Recognition of GreA by a minibinder

The target was transcription elongation factor GreA from Neorickettsia sennetsu.

Target sequence: MRKLPITREGYCKLQEELEKLVKVVKPSVVAAVAQARELGDLSENAEYHEARKEQSFVEGKIRELQLCLSEAEVIDVSQFTGERVKFGASVTLENMESKSVLIYQIVGNLESDIKEGKISVSSPIGKAVMNKEVGEIVEIDLPSGKKTYKILGVEFRQS

Starting binder sequence: SFLDILIDLKEDFRYYNYYENGDGSFSLSEFMEAIEDYMEENDYDYDENIEDLDIFMMSLDPDDFDDDDDDQ

Co-folded model of the target and the binder:
């Protein structure tokens, strides 16, 4: 039975998202479906169909979050230190070809958000960097070819 | 940015598939084809956008896709 690792910050954010979906978003989409059914005799199929698609999306997301939160294991990363990549680390990477520098925090899949610089420990780059140390070079197979990155730094958010 | 576009395309695929199959899973190979079609149709320069594409691809979680569709 696998536990899904998550940071405390991530767990709290998912709880807040679930609460919003259940208490605000779902009632809104349920009302829209009911209104489309009652008032939509002029365009009933199109309006009703779109409202049902939104309902299905919201209900599916609620089920996913409920299950994920029930199986999540909160990992306290506040005390992690060192130069080896561990769960919760922010890893600085250099693309060996382009010299571009990337910074990503390795987190659980449930809290990943590439726009916020958070990537899943289960992603190709997450798997590649886990348990590596500063100075090591990792190789990732991509459709564009094999790419190599050098670990320039490992940081943990603790003060 | 192209990275933002890729993220939006993935969300569109999840949205459509929640309606179609109730759990939002989809084929990685079909998604890759959609990305290629989008780039071609919108004249996205491969060399200019390759790094964003690589970042997106290496951040993908395999649990987001239908595993039965993978022949590799």

Every structure and binding effect described here was computed rather than measured.

The first round changed the binder's S to L at position 59, D to P at 61 and D to F at 64, and appeared to worsen predicted binding. In the starting design, S59 in helix 3 lay against target I114 and I119, loop residue D61 hydrogen-bonded to target S120, and D64 grazed target N109. The variant could not be placed reliably, leaving the cause unclear. The starting design remained the parent.

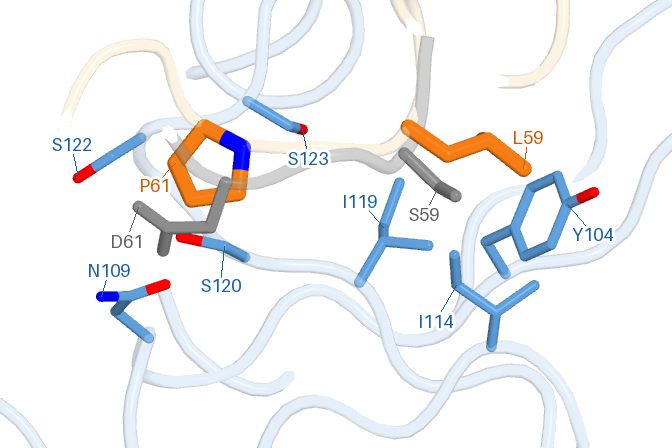
S to L at 59 and D to P at 61, with old side chains gray, new ones orange and target residues, including I114, I119 and S120, blue. The close-ups each come from a single predicted structure, whose polar contacts are dashed; the text counts only contacts that most of the models share.

For M to D at position 32 with I to L at 55, the binding prediction was essentially unchanged. Position 32, in helix 2, made no lasting contact either way. L55 kept the contact with target L102 and reached target Y104 and I114, while binder M58 lost target I140. Neither substitution was kept.

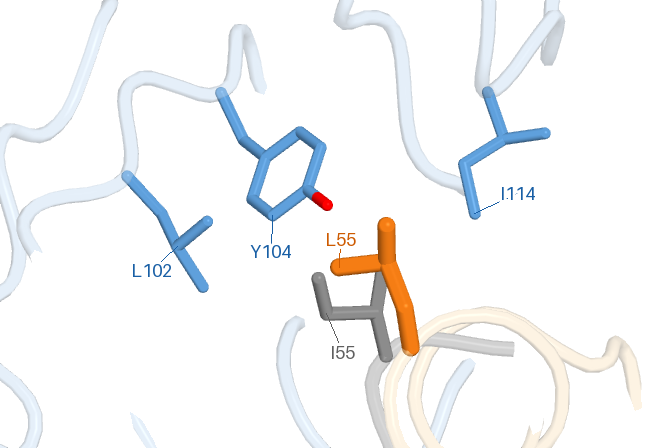
I to L at 55, with target L102, Y104 and I114.

Relative to the parent, Y to R at position 19 with S to L at 59 seemed to favor complex formation in the model. Like the tyrosine, R19 in helix 1 rested against target K53, but its positive charge added salt bridges to target E50 and E54. L59 brought a hydrophobic side chain to target I114 and I119 and extended to Y104 in the same patch. Either could account for the gain, and the pair formed the new parent.

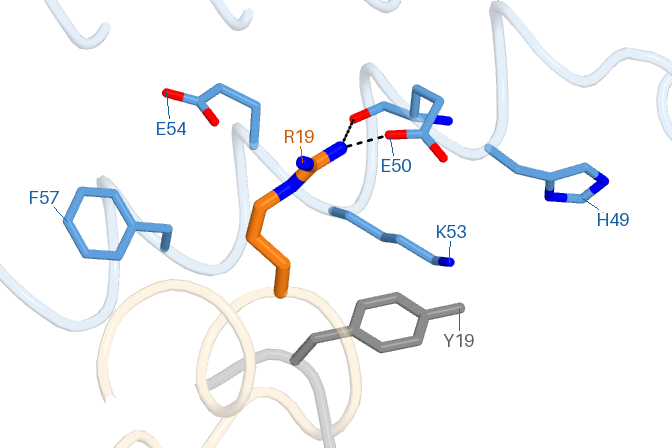
Y to R at 19, with target E50, K53 and E54.

The binder was next changed from I to D at position 7, with no net effect on predicted binding. The helix 1 isoleucine had leaned on target I114 and K115, which aspartate only brushed. Binder L3 and F56 moved against target I114, perhaps compensating. The parent was retained.

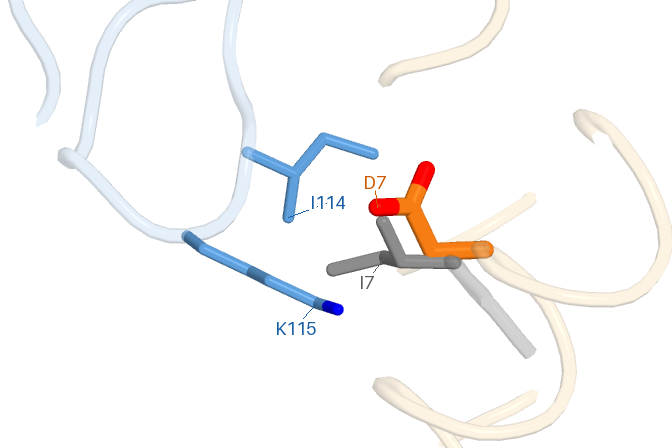
I to D at 7, with target I114 and K115.

Together, D to P at position 4, F to L at 13 and M to A at 58 counted as a slight loss for predicted binding. Neither helix 1 position held a steady contact before or after. A58 preserved the backbone hydrogen bond to target I125 and touched target L142, but lost methionine's packing against target I125, I140 and Y149. Poorer filling of this hydrophobic site was a possible cause, though not isolated. The set was dropped.

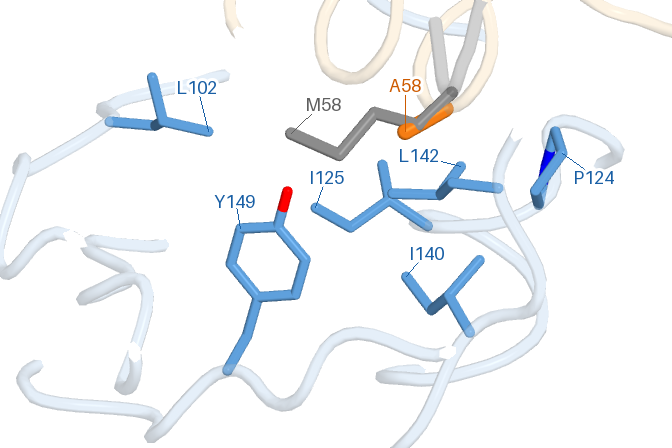
M to A at 58, with target I125, I140, L142 and Y149.

In the model, M to A at position 58 with D to N at 61 appeared to leave binding no better or worse. Alanine again kept the backbone bond while losing side-chain packing. N61 stayed against target N109 and S120, hydrogen-bonding to the target's N109 backbone and S112. New contacts from binder P62 and D63 may have offset the smaller side chain. The parent stood.

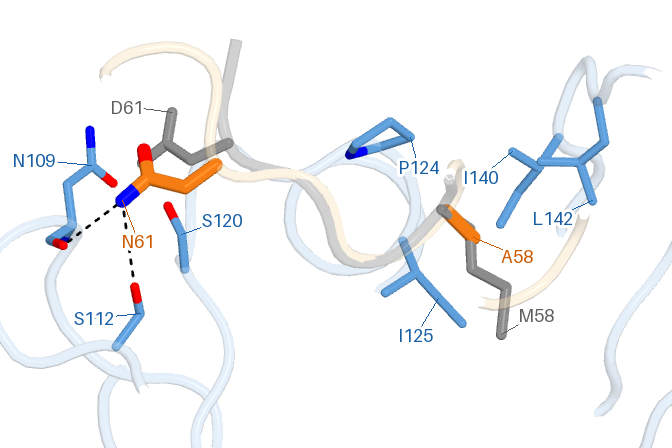
M to A at 58 and D to N at 61, with target N109, S112, S120 and I125.

For D to P at position 4 alone, predicted binding was about level with the parent. Neither residue engaged the target consistently, and proline was not adopted. The earlier slight loss therefore probably involved position 13, position 58 or the combination.

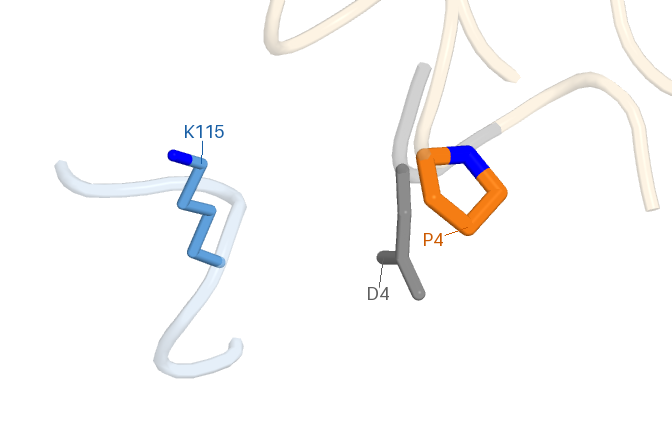
D to P at 4, with target K115.

Changing N to A at position 17 and M to A at 58 seemed to leave modelled complex formation unaffected. Position 17 had no stable partner in either form. A58 touched target I125 and L142, and binder D54 gained a salt bridge to target K147, possibly balancing the lost reach to target I140 and Y149. Neither substitution was carried forward.

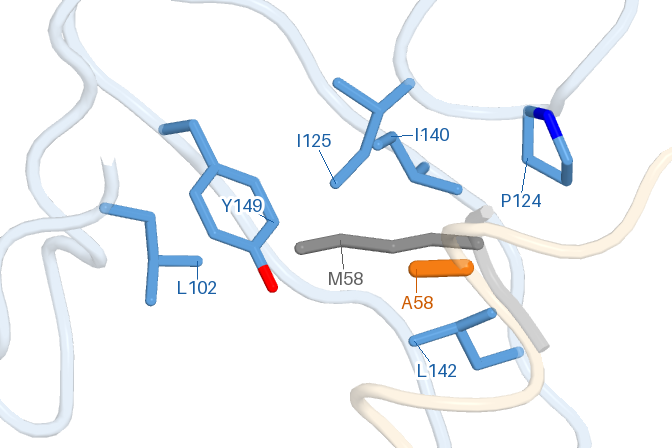
M to A at 58, with target I125, I140, L142 and Y149.

A change from L to I at position 60 was followed by a slight enhancement of predicted binding. Both loop residues skimmed target P124 and S123, and isoleucine also grazed target I114. Such light contacts hardly explained the gain, although branching nearer the backbone may have steadied the loop. This variant became the parent.

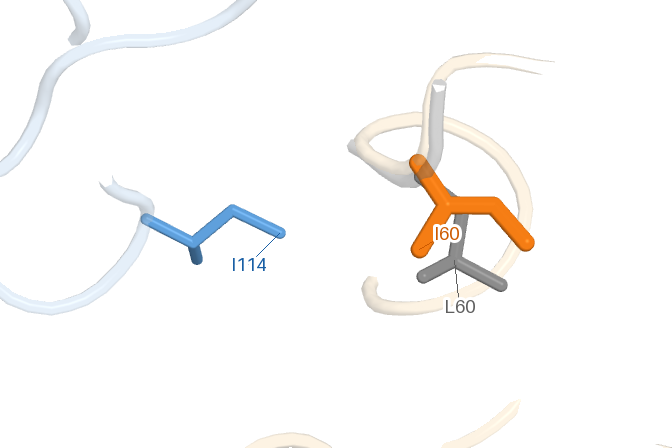
L to I at 60, with target I114.

The combination of Y to W at position 46, D to I at 54 and I to L at 55, all in helix 3, was a winner for predicted binding. W46 lost tyrosine's faint contact with target P143. I54 gave up aspartate's hydrogen bonds to target S144 and lay against target K147, whose long carbon chain can accommodate a nonpolar neighbor. L55 settled onto target L102, while binder E51 formed a salt bridge with target K147. No single substitution could be credited, and all three entered the parent.

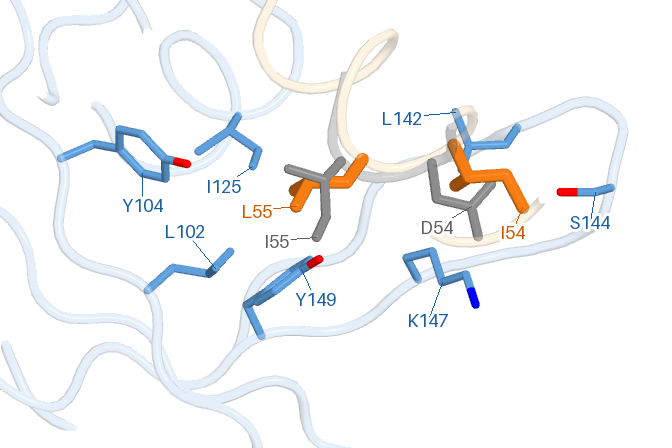
D to I at 54 and I to L at 55, with target L102, S144 and K147.

On this parent, M to A at position 58 with D to N at 61 appeared to leave modelled binding slightly worse. N61 kept similar packing but hydrogen-bonded to target N109 instead of S120. Alanine lost target I140, K147 and Y149. The same pair had been neutral earlier, so methionine, now also touching target K147, may have become harder to spare.

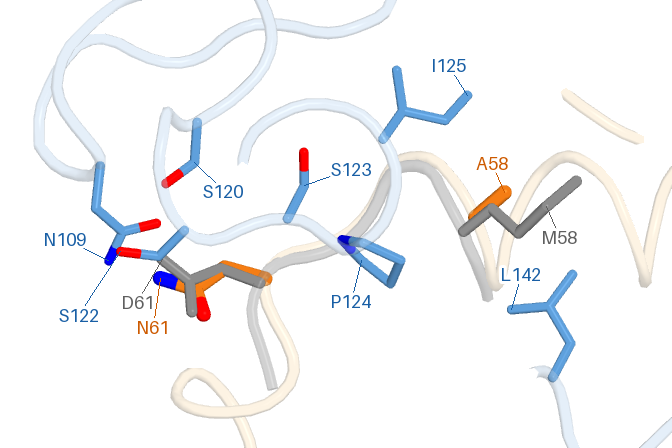
M to A at 58 and D to N at 61, with target N109, S120, I125 and L142.

For Y to I at position 15, the binding prediction was about the same. Isoleucine lost the hydrogen bond to target E54 but still lay against target F57, suggesting that nonpolar contact sufficed at this helix 1 position. The parent kept its tyrosine.

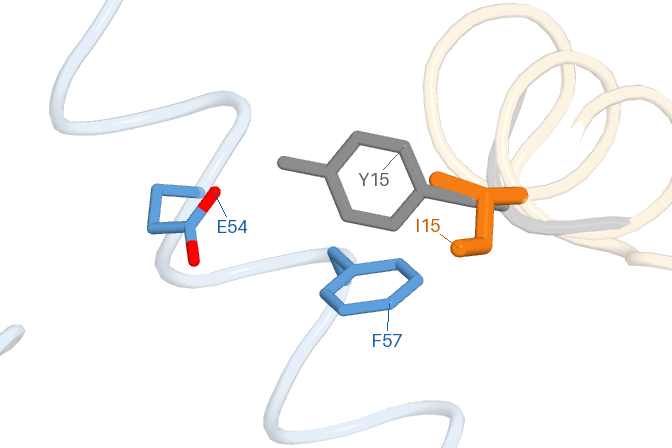
Y to I at 15, with target E54 and F57.

Relative to the parent, E to D at position 20, I to W at 60 and P to A at 62 seemed to strongly disfavor modelled complex formation. The shorter D20 kept the salt bridge to target K53 but no longer packed against it. W60 remained as peripheral as isoleucine, and A62 lost proline's light contact with target S122, S123 and P124. Binder E51 also lost its bridge to target K147. These modest changes did not readily explain so large a drop; added bulk and the loss of proline's rigidity may have disturbed the loop. The variant was discarded.

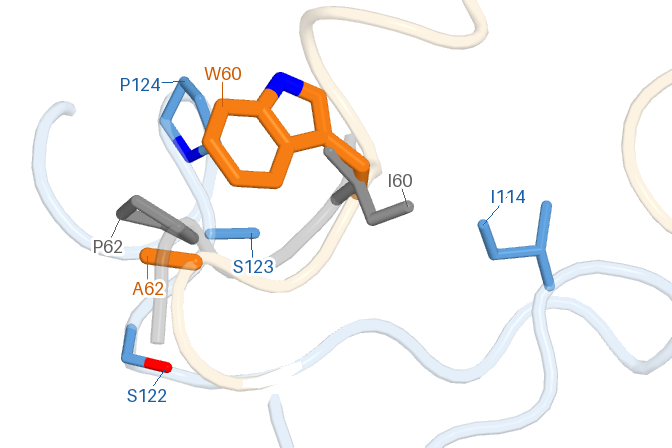
I to W at 60 and P to A at 62, with target I114, S122, S123 and P124.

The binder was then changed from I to E at position 7 and D to T at 61, and a large impairment of predicted binding followed. I7 had rested on target I114 and K115, and D61 on target N109, S120 and S122, but the variant gave no dependable arrangement for comparison. Since an acid at 7 had been tolerated in an earlier parent, threonine or the pairing was a plausible cause. Neither substitution was kept.

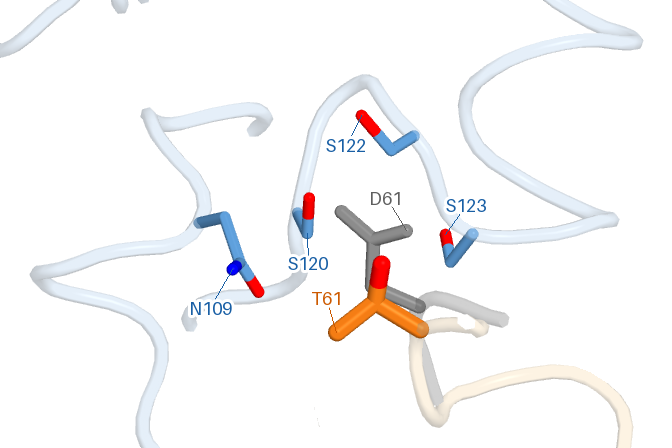
D to T at 61, with target N109, S120 and S122.

Taken together, I to D at position 54, M to A at 58 and D to P at 61 amounted to a slight loss for predicted binding. D54 recovered its hydrogen bonds to target S144, while the bridge from binder E51 to target K147 disappeared. A58 lost target I140, K147 and Y149, and P61 lay along target S120, S122 and S123 without aspartate's hydrogen bond. Their effects could not be separated, and the parent stayed.

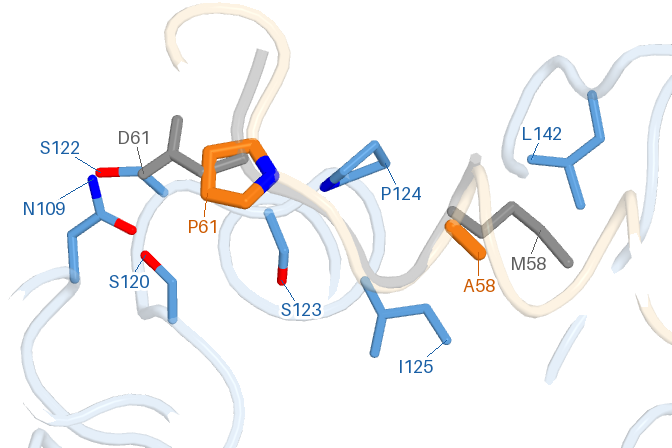
M to A at 58 and D to P at 61, with target S120, S122, I125 and L142.

The best design overall came from the tenth round and carried R19, W46, I54, L55, L59 and I60. Its predicted binding was far better than that of the starting design, with moderate confidence in the modelled interface.

Final binder sequence: SFLDILIDLKEDFRYYNYRENGDGSFSLSEFMEAIEDYMEENDYDWDENIEDLILFMMLIDPDDFDDDDDDQ

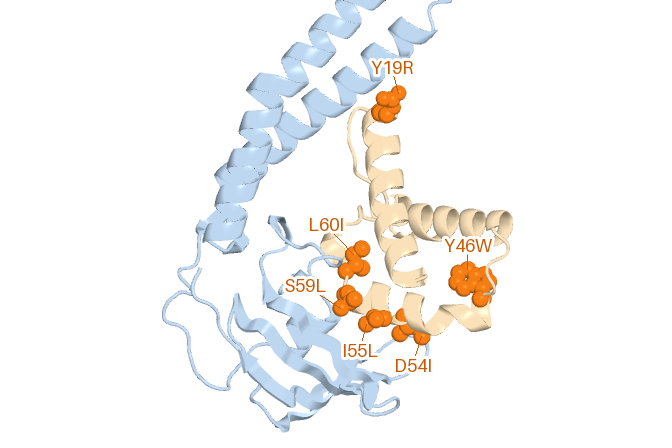
The final complex, with the target pale blue, the binder pale orange and side chains that differ from the start as orange spheres.

The predictions favored a binder that engaged two regions of GreA. Against the target's helix, binder R19 supplied a positive charge for target E50 and E54, binder R14 and E20 paired with target E64 and K53 respectively, and binder Y15 and Y18 covered target F57, with isoleucine also acceptable at 15. Against the target's strands and neighboring residues, the predictions favored hydrophobic side chains from helix 3: I54 on target K147, L55 on target L102, L59 on target Y104, I114 and I119, and M58 among target I125, I140 and Y149. Much of this support came from grouped substitutions, and L55 had also appeared in a neutral round.

In the binder's following loop, the predictions slightly preferred isoleucine to leucine at 60 and were compatible with aspartate at 61 hydrogen-bonding to target S120. Variants with alanine at 58 were at best neutral. The combinations to avoid most, by these predictions, were D20 with W60 and A62, and E7 with T61.